The target was a beta-lactamase hydrolase-like protein phosphatase-like domain-containing protein from Maritimibacter, or possibly one domain of it, with the sequence: MHMNKLDDKVTVSPQIAVTDVAEIAAQGYTGLMCNRPDGEDPGQPTWAEIEAAAKEAGLKTYFLPVQSRPEAESAAEGFAAAMDENDQLFAYCRSGTRCQLIYQAAKARA

The starting binder was a nanobody (VHH) with the sequence: DVQLVESGGGLVQPGGSLRLSCAASGFTFSTYLMSWFRQAPGKEREFIGAIQPKSGKTYYAVSEKGRFTISRDNSKNTLYLQMNSLRPEDTAVYYCAAVNNVSVRLPFQREIYWGQGTLVTVSS

Computed backbone of the complex, before any changes:
């Protein structure tokens, strides 16, 4: 699992597998954020599959899909709220780049 | 108050098997995500796998490739790790961990309880 810690609270990642969710919970993350719409690539796990595993593992879940990098601002408010609700937030999209842009937009609103 | 005690470690030859146990007390075992980690000398602690509290569904790190099996017995408050086809690179201290599904005390933070570990040495 390849992840990039952006600060003391927020980690971003490329697409995760359903099997990664229990590890994320076991590492101490409190929230799981998906910034990726369903159906972008063949074989992509659905949000429903990821969310079900996350809820059973006790993670707070957030679904704020952003289709493209120029649209990152659309999720900034929701991402900021998730940061306020979590000590350790894990966010993923296809490559992690959309998550990072959304994070920057969220921080700029502070 | 919360205690996790691993046992079953020891010296084993390559190709051998071991069954580790983790006895839990001080919390409602059936509501916690339970997991196994290991730490080899000079390396960071590595996730092995986990078992969900309600469904009993298991998840494993890709590196294990079907050699390890996690199970739980809620009647005994015990987590197990069956390790087969052991190799020298499996030599490590093995830890169980209990991850609070929901924490009223720390709603923005997840409590993780760790055992003290049990040493597994795979050597000829």
């Amino acid at each position: 699992m390849h992840m990039n810690k952006l600060d003391d609270k927020v980690t971003v990642s490329p697409q995760i597998a359903v099997t990664d969710v229990a590890e994320i919970a076991a590492q101490g993350y409190t929230g799981l954020m998906c910034n990726r719409p369903d159906g972008e690539d063949p074989g992509q796990p659905t949000w429903a599959e990821i969310e079900a595993a996350a809820k059973e593992a006790g993670l707070k879940t957030y679904f704020l899909p952003v289709q493209s990098r120029p649209e990152a601002e659309s999720a900034a408010e929701g991402f900021a709220a998730a940061m306020d609700e979590n000590d350790q937030l894990f966010a993923y999209c296809r490559s992690g780049t959309r998550c990072q842009l959304i994070y920057q937009a969220a921080k700029a609103r502070a | 108050d919360v205690q996790l005690v691993e046992s079953g470690g020891g010296l084993v030859q390559p190709g051998g098997s071991l069954r580790l146990s983790c006895a839990a007390s001080g919390f409602t075992f059936s509501t916690y995500l339970m997991s196994w980690f290991r730490q080899a000398p000079g390396k960071e602690r590595e996730f092995i796998g986990a078992i969900q509290p309600k469904s009993g569904k298991t998840y494993y790190a890709v590196s294990e490739k079907g050699r390890f099996t996690i199970s739980r017995d809620n009647s005994k408050n015990t987590l197990y790790l069956q390790m087969n086809s052991l190799r020298p690179e499996d030599t490590a201290v093995y830890y169980c961990a209990a991850v609070n599904n929901v924490s009223v005390r720390l709603p923005f933070q997840r409590e993780i309880y760790w055992g003290q570990g049990t040493l597994v040495t795979v050597s000829s």

The site comprised two helical stretches of the target, around A22 to A26 and at E56 and A57, the loops following them, and an acidic segment from D84 to D87. In the starting nanobody, L33, F37 and F47 gathered around target A26, CDR2 met both helices, and CDR3 reached target G28, T30 and D87. Residues are numbered sequentially along each chain, not by an antibody scheme. All structures and effects came from computation, with no experimental measurement. In each round, a script made one or two replacements in the working design, the best binder so far.

## Round 1: Y59R

Y59, in CDR2, rested against target T19 and A22. Its replacement by arginine was predicted to be very harmful. The variant could not be placed reliably on the target, which suggested that a flexible, charged chain was a poor substitute for a ring on this helix.

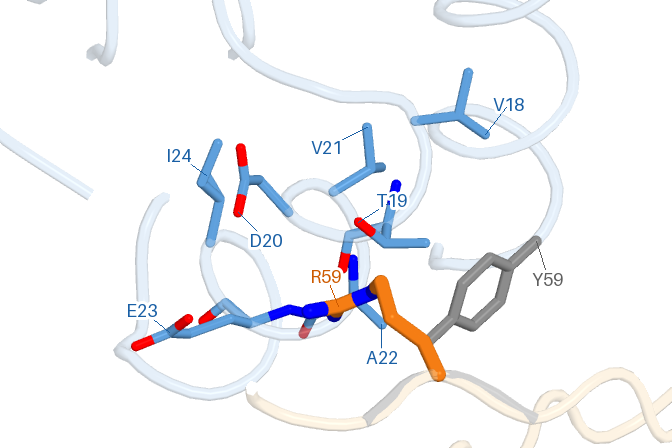
Y59R beside target T19 and A22, with the old side chain in gray, the new one in orange and target residues in blue. These views use one predicted model apiece and draw its polar contacts as dashes; the description keeps to bonds found in a majority of the models.

## Round 2: S55K/R110E

S55 in CDR2 hydrogen-bonded to target E56, while R110 in CDR3 lay against target A25, G28 and T30 and bonded to the backbone of Y29, A57 and G58. The pair was expected to reduce affinity sharply. No dependable binding pose emerged, and the loss could not be assigned to either change of charge.

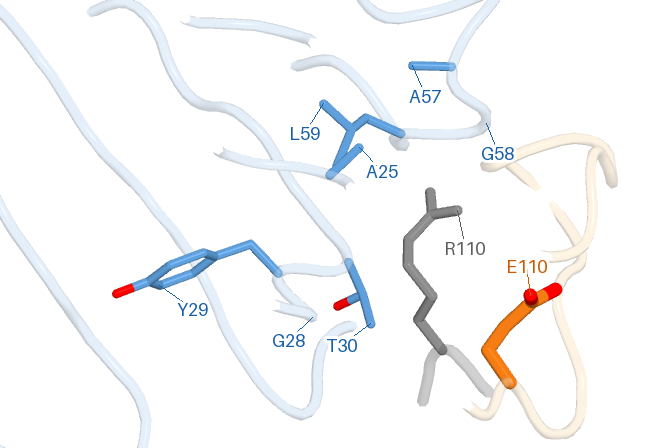
R110E beside target G28, Y29 and T30.

## Round 3: P107K

P107, in CDR3, had no consistent contact with the target. The lysine variant was a better predicted binder and became the working design. K107 lay against target E85, although it also approached the like-charged target K9, and binder R110 lost its bond to the backbone of target G58. A positive side chain may have suited the acidic segment, or removing proline may have relaxed the loop.

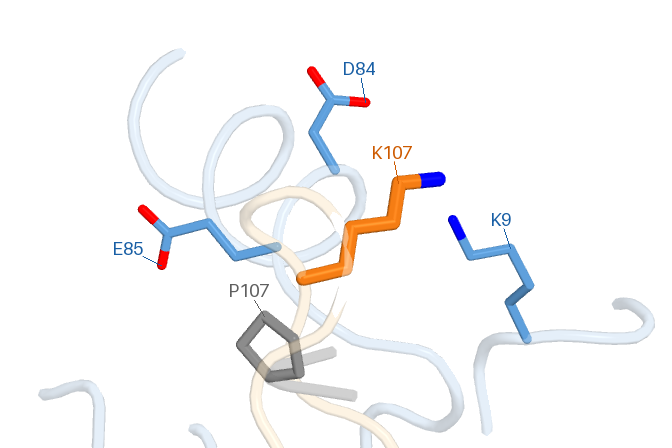
P107K with target K9, D84 and E85.

## Round 4: Q52R/K107R

Q52 in CDR2 touched target E56 and A57 and bonded to the backbone of A53 and A57, while binder K107 sat against target E85. Arginine at both positions gave a far poorer predicted binder. The modelled complex was too uncertain to interpret, and this round alone could not separate the two replacements.

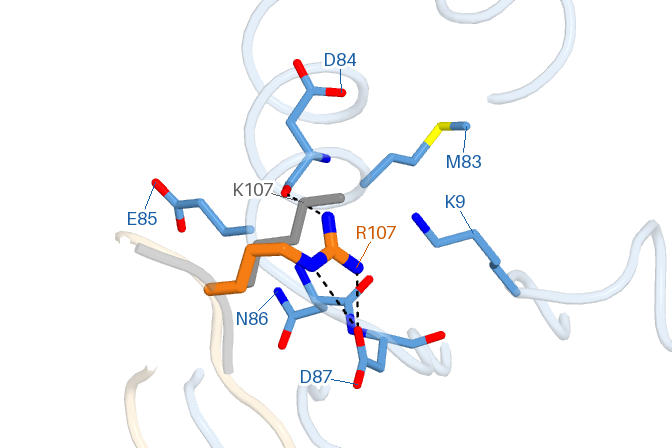
K107R near target K9, E85 and D87.

## Round 5: R110F

In the working design, R110 lay against target G28. Phenylalanine here was expected to hurt greatly. No reliable pose was found, perhaps because a rigid, bulky ring could not fit so close to the backbone of the target loop.

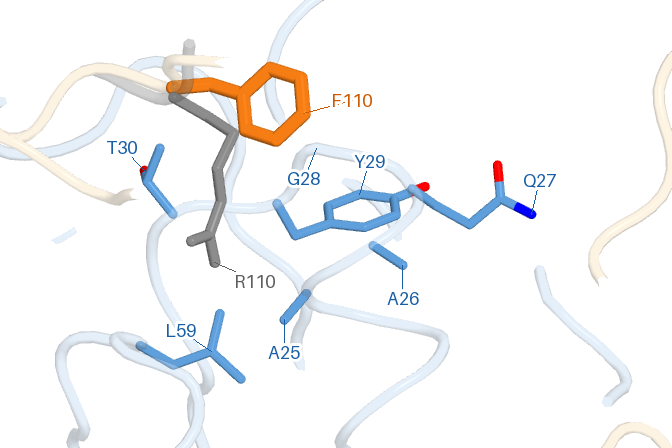
R110F facing target A25, G28 and T30.

## Round 6: Y59L

Leucine replaced the tyrosine that covered target T19 and A22. The change was expected to reduce affinity substantially. As with arginine, the binder had no well-defined placement, suggesting that hydrophobicity alone was insufficient and that the flat ring mattered.

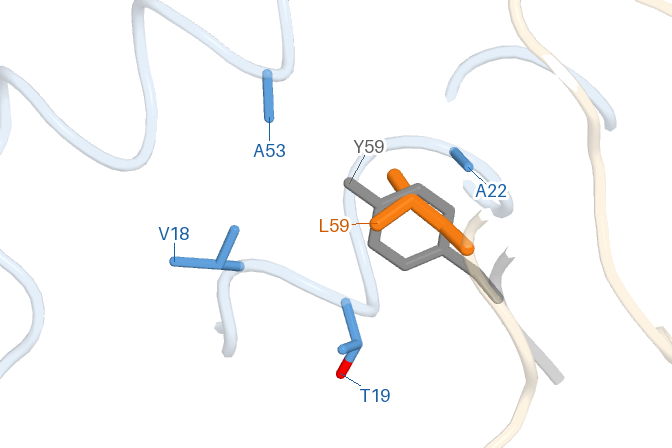
Y59L beside target T19 and A22.

## Round 7: Q52L/Q109H

Q52 contacted target A53, E56 and A57, whereas Q109 in CDR3 only grazed target T30 and D87. Together the replacements were predicted to be helpful, and both were carried forward.

L52 kept the packing on target E56 and A57 without glutamine's hydrogen bonds, and H109 both touched and hydrogen-bonded to target D87. Binder L33 shifted from target A25 to A57, and binder K54 lost contact with target E56. Nonpolar cover for A57 and a closer fit at D87 were both plausible causes, but neither replacement was tested alone.

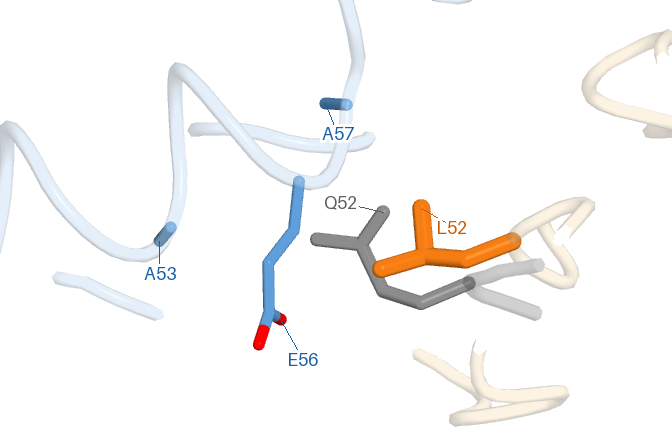
Q52L with target A53, E56 and A57.

## Round 8: L33Y

L33, in CDR1, bridged target A26 and A57. The tyrosine variant was a poorer predicted binder. Y33 nevertheless kept both contacts, reached target A25 and bonded to the backbone of A22, while binder F47 and Y59 gained contacts with target A22 and E56, respectively. These additions did not explain the loss, though burying a larger, more polar group among alanines may have been costly.

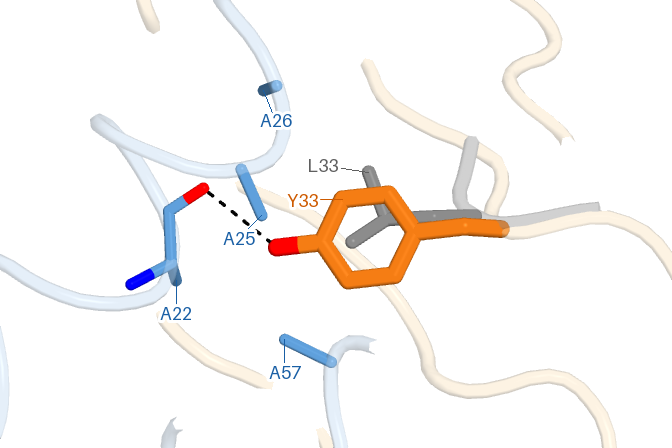
L33Y among target A22, A25, A26 and A57.

## Round 9: L33F/S35W

Both CDR1 positions faced target A26, which L33 contacted along with A57 and which S35 only brushed. The two aromatic replacements were predicted to be severely harmful. No trustworthy complex was obtained. Crowding over the helix was a likely reason, although neither ring could be blamed individually.

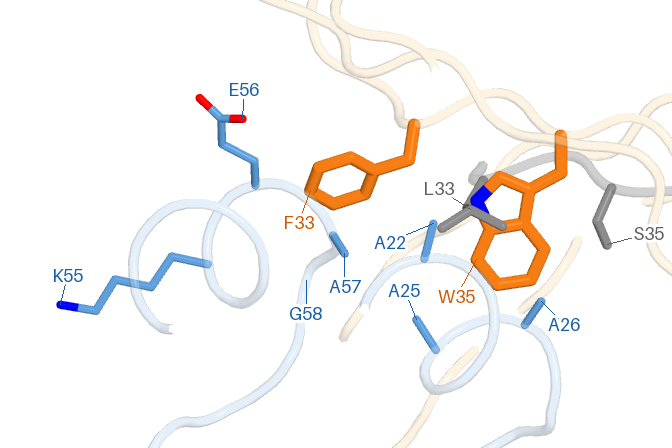
L33F/S35W near target A25, A26 and A57.

## Round 10: P53I

P53, in CDR2, made only marginal contact with target E56. Isoleucine was predicted to be harmless but brought no advantage, so proline stayed. I53 had no persistent target contact. Elsewhere, binder Y32 reached target A57 and G58, and binder L33 moved from target A57 to A25. The side chain at position 53 appeared to contribute little.

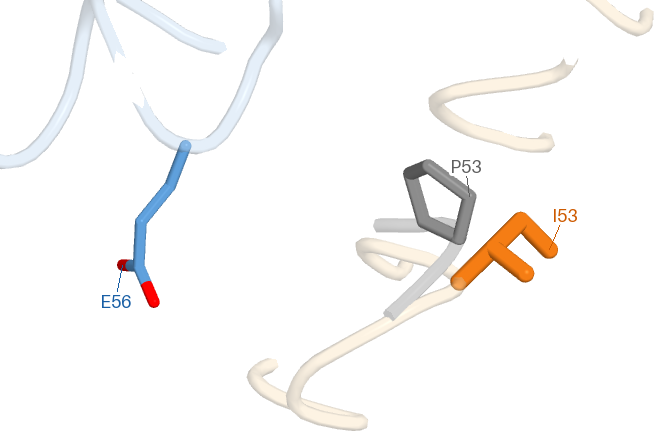
P53I beside target E56.

## Round 11: F108L/R110T

F108 in CDR3 lay on target K60 and E85 and formed backbone-to-backbone hydrogen bonds with E85 and D87. Binder R110 touched target G28 and T30 and bonded to the backbone of A25 and Y29. The pair left predicted affinity about the same and was not kept.

L108 preserved the backbone bonds and rested on target T30 and K60, while T110 touched only target G28. Binder K57 gained a salt bridge to target E56, and binder K107 again neared target K9. Arginine's hydrogen bonds seemed dispensable, unless the other changes compensated for them.

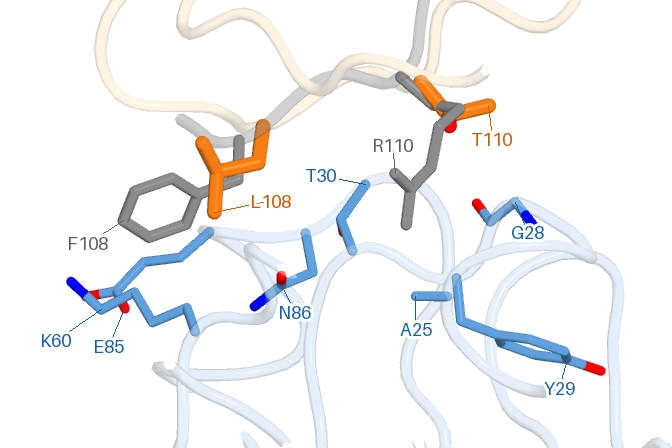
F108L/R110T with target G28, T30, K60 and E85.

## Round 12: H109Y

H109 leaned on target D87 and hydrogen-bonded to it. Tyrosine was expected neither to help nor to hurt, and histidine remained. Y109 kept the packing without the bond, which suggested that this bond was worth little.

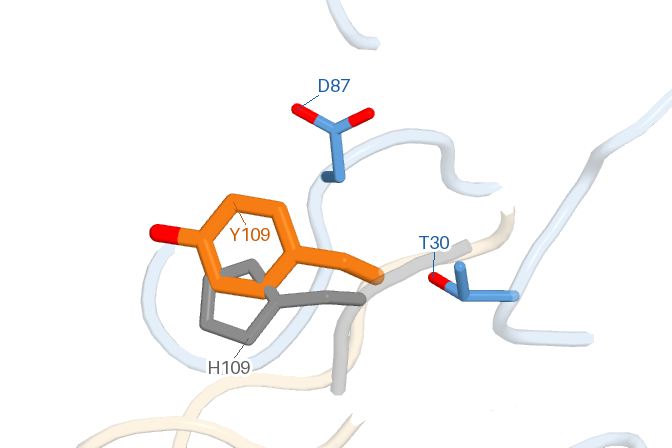
H109Y near target T30 and D87.

## Round 13: R110A

R110 still bonded to the backbone of target A25 and Y29 and lay against G28 and T30. Shortening it to alanine was expected to enhance affinity, and the variant became the working design. A110 retained only the contact with target G28, while binder F108 gained one with target T30. A small residue probably let CDR3 settle against the loop without the cost of confining a long, charged chain. This agreed with the tolerance of threonine and the poor result for phenylalanine.

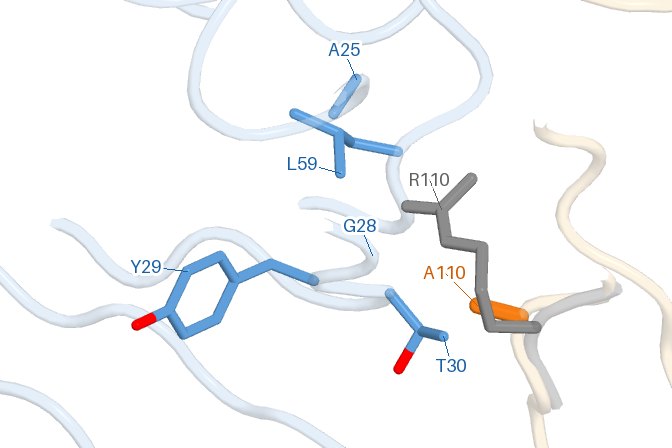
R110A facing target A25, G28, Y29 and T30.

## Round 14: V99L/N101S

In CDR3, V99 skimmed target A25, A26 and G28, and N101 touched target T30 and bonded to the backbone of T30 and G58. The double replacement was predicted to be harmful. L99 packed against target A26, but S101 kept only a faint contact with target G58. Serine was probably too short to reproduce asparagine's bonds, though an effect of the larger leucine could not be excluded.

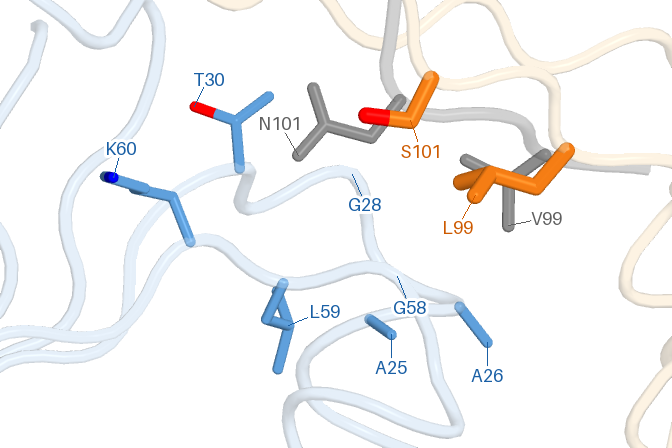
V99L/N101S with target A26, T30 and G58.

## Round 15: F108Y/H109E

F108 contacted target T30, K60, E85 and N86, and H109 bonded to target D87. The variant was a comparable predicted binder and was not adopted. Y108 kept the packing and backbone pairing and added a backbone hydrogen bond with target T30. E109 touched target D87 without bonding to it, and binder K107 came close to target K9. Either position 109 tolerated even an acid beside D87, or opposing effects cancelled.

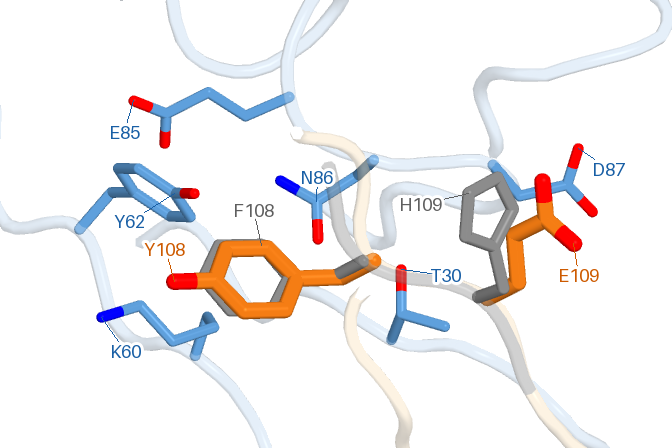
F108Y/H109E beside target T30, K60, E85 and D87.

## Round 16: Y59F/L106A

Y59 covered target T19 and A22, while L106 in CDR3 scarcely reached target E85. The pair was predicted to be harmless, and the working design stayed as it was. F59 held on to target A22 but not T19, and A106 remained peripheral. Set against the arginine and leucine variants, this suggested that position 59 needed its ring more than its hydroxyl.

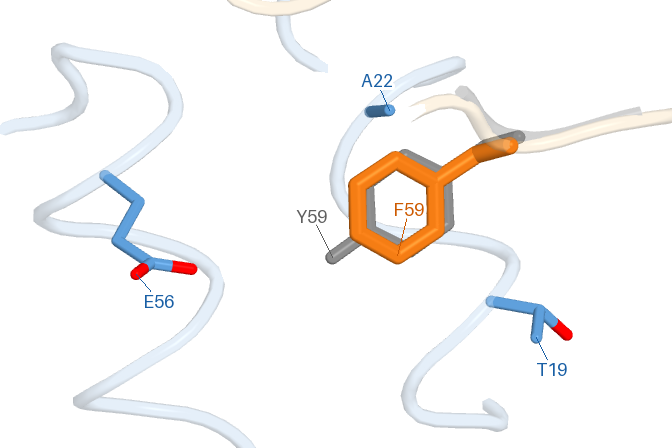
Y59F with target T19, A22 and E56.

## Round 17: L52R

L52 rested on target E56 and A57. Arginine was expected to hurt considerably. R52 touched target E56 and bonded to its backbone without forming a salt bridge, and both it and binder L33 lost contact with target A57. Loss of nonpolar cover on that alanine was the likely cause, and arginine here might also have accounted for the result of round 4.

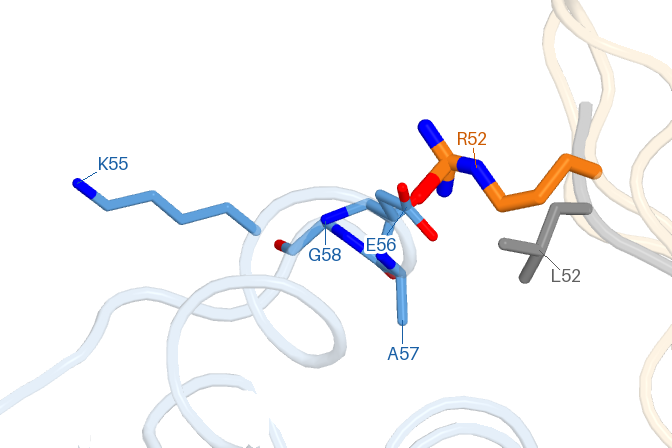
L52R beside target E56 and A57.

## The final design and the target's preferences

The best design carried Q52L/P107K/Q109H/R110A and was a far better predicted binder than the start, with a confidently modelled interface. Its sequence was: DVQLVESGGGLVQPGGSLRLSCAASGFTFSTYLMSWFRQAPGKEREFIGAILPKSGKTYYAVSEKGRFTISRDNSKNTLYLQMNSLRPEDTAVYYCAAVNNVSVRLKFHAEIYWGQGTLVTVSS

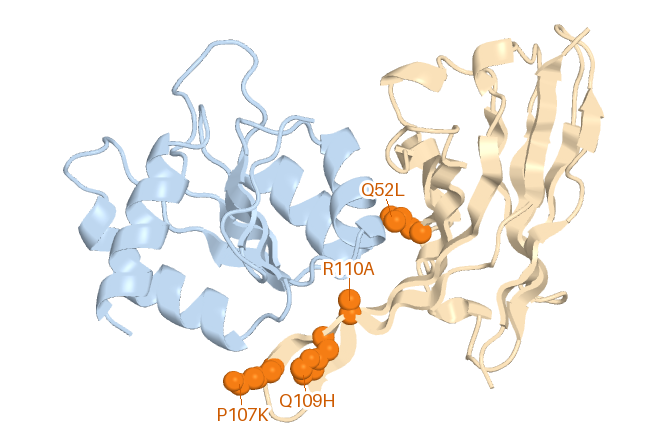
The final complex, with the target in pale blue, the binder in pale orange and the side chains of Q52L/P107K/Q109H/R110A as orange spheres.

The predictions favored a nonpolar surface over the target's helical alanines. Binder L33, F37 and F47 surrounded target A26, binder L33 and L52 covered target A57, and an aromatic ring at binder position 59 lay on target A22.

In CDR3, they favored N101 for its bonds to the backbone of target T30 and G58, a hydrophobic or aromatic residue at 108 whose backbone paired with target E85 and D87, and a small residue at 110 against target G28. Lysine was preferred to proline at 107, while binder positions 53, 106 and 109 appeared permissive.

The replacements to avoid, on these predictions, were arginine at 52, arginine or leucine at 59, and a bulky ring at 33 or 110. Tryptophan at 35, serine at 101 and glutamate at 110 were also suspect, although each was tested only in a pair. Overall, a close fit appeared to matter more to this target than additional hydrogen bonds.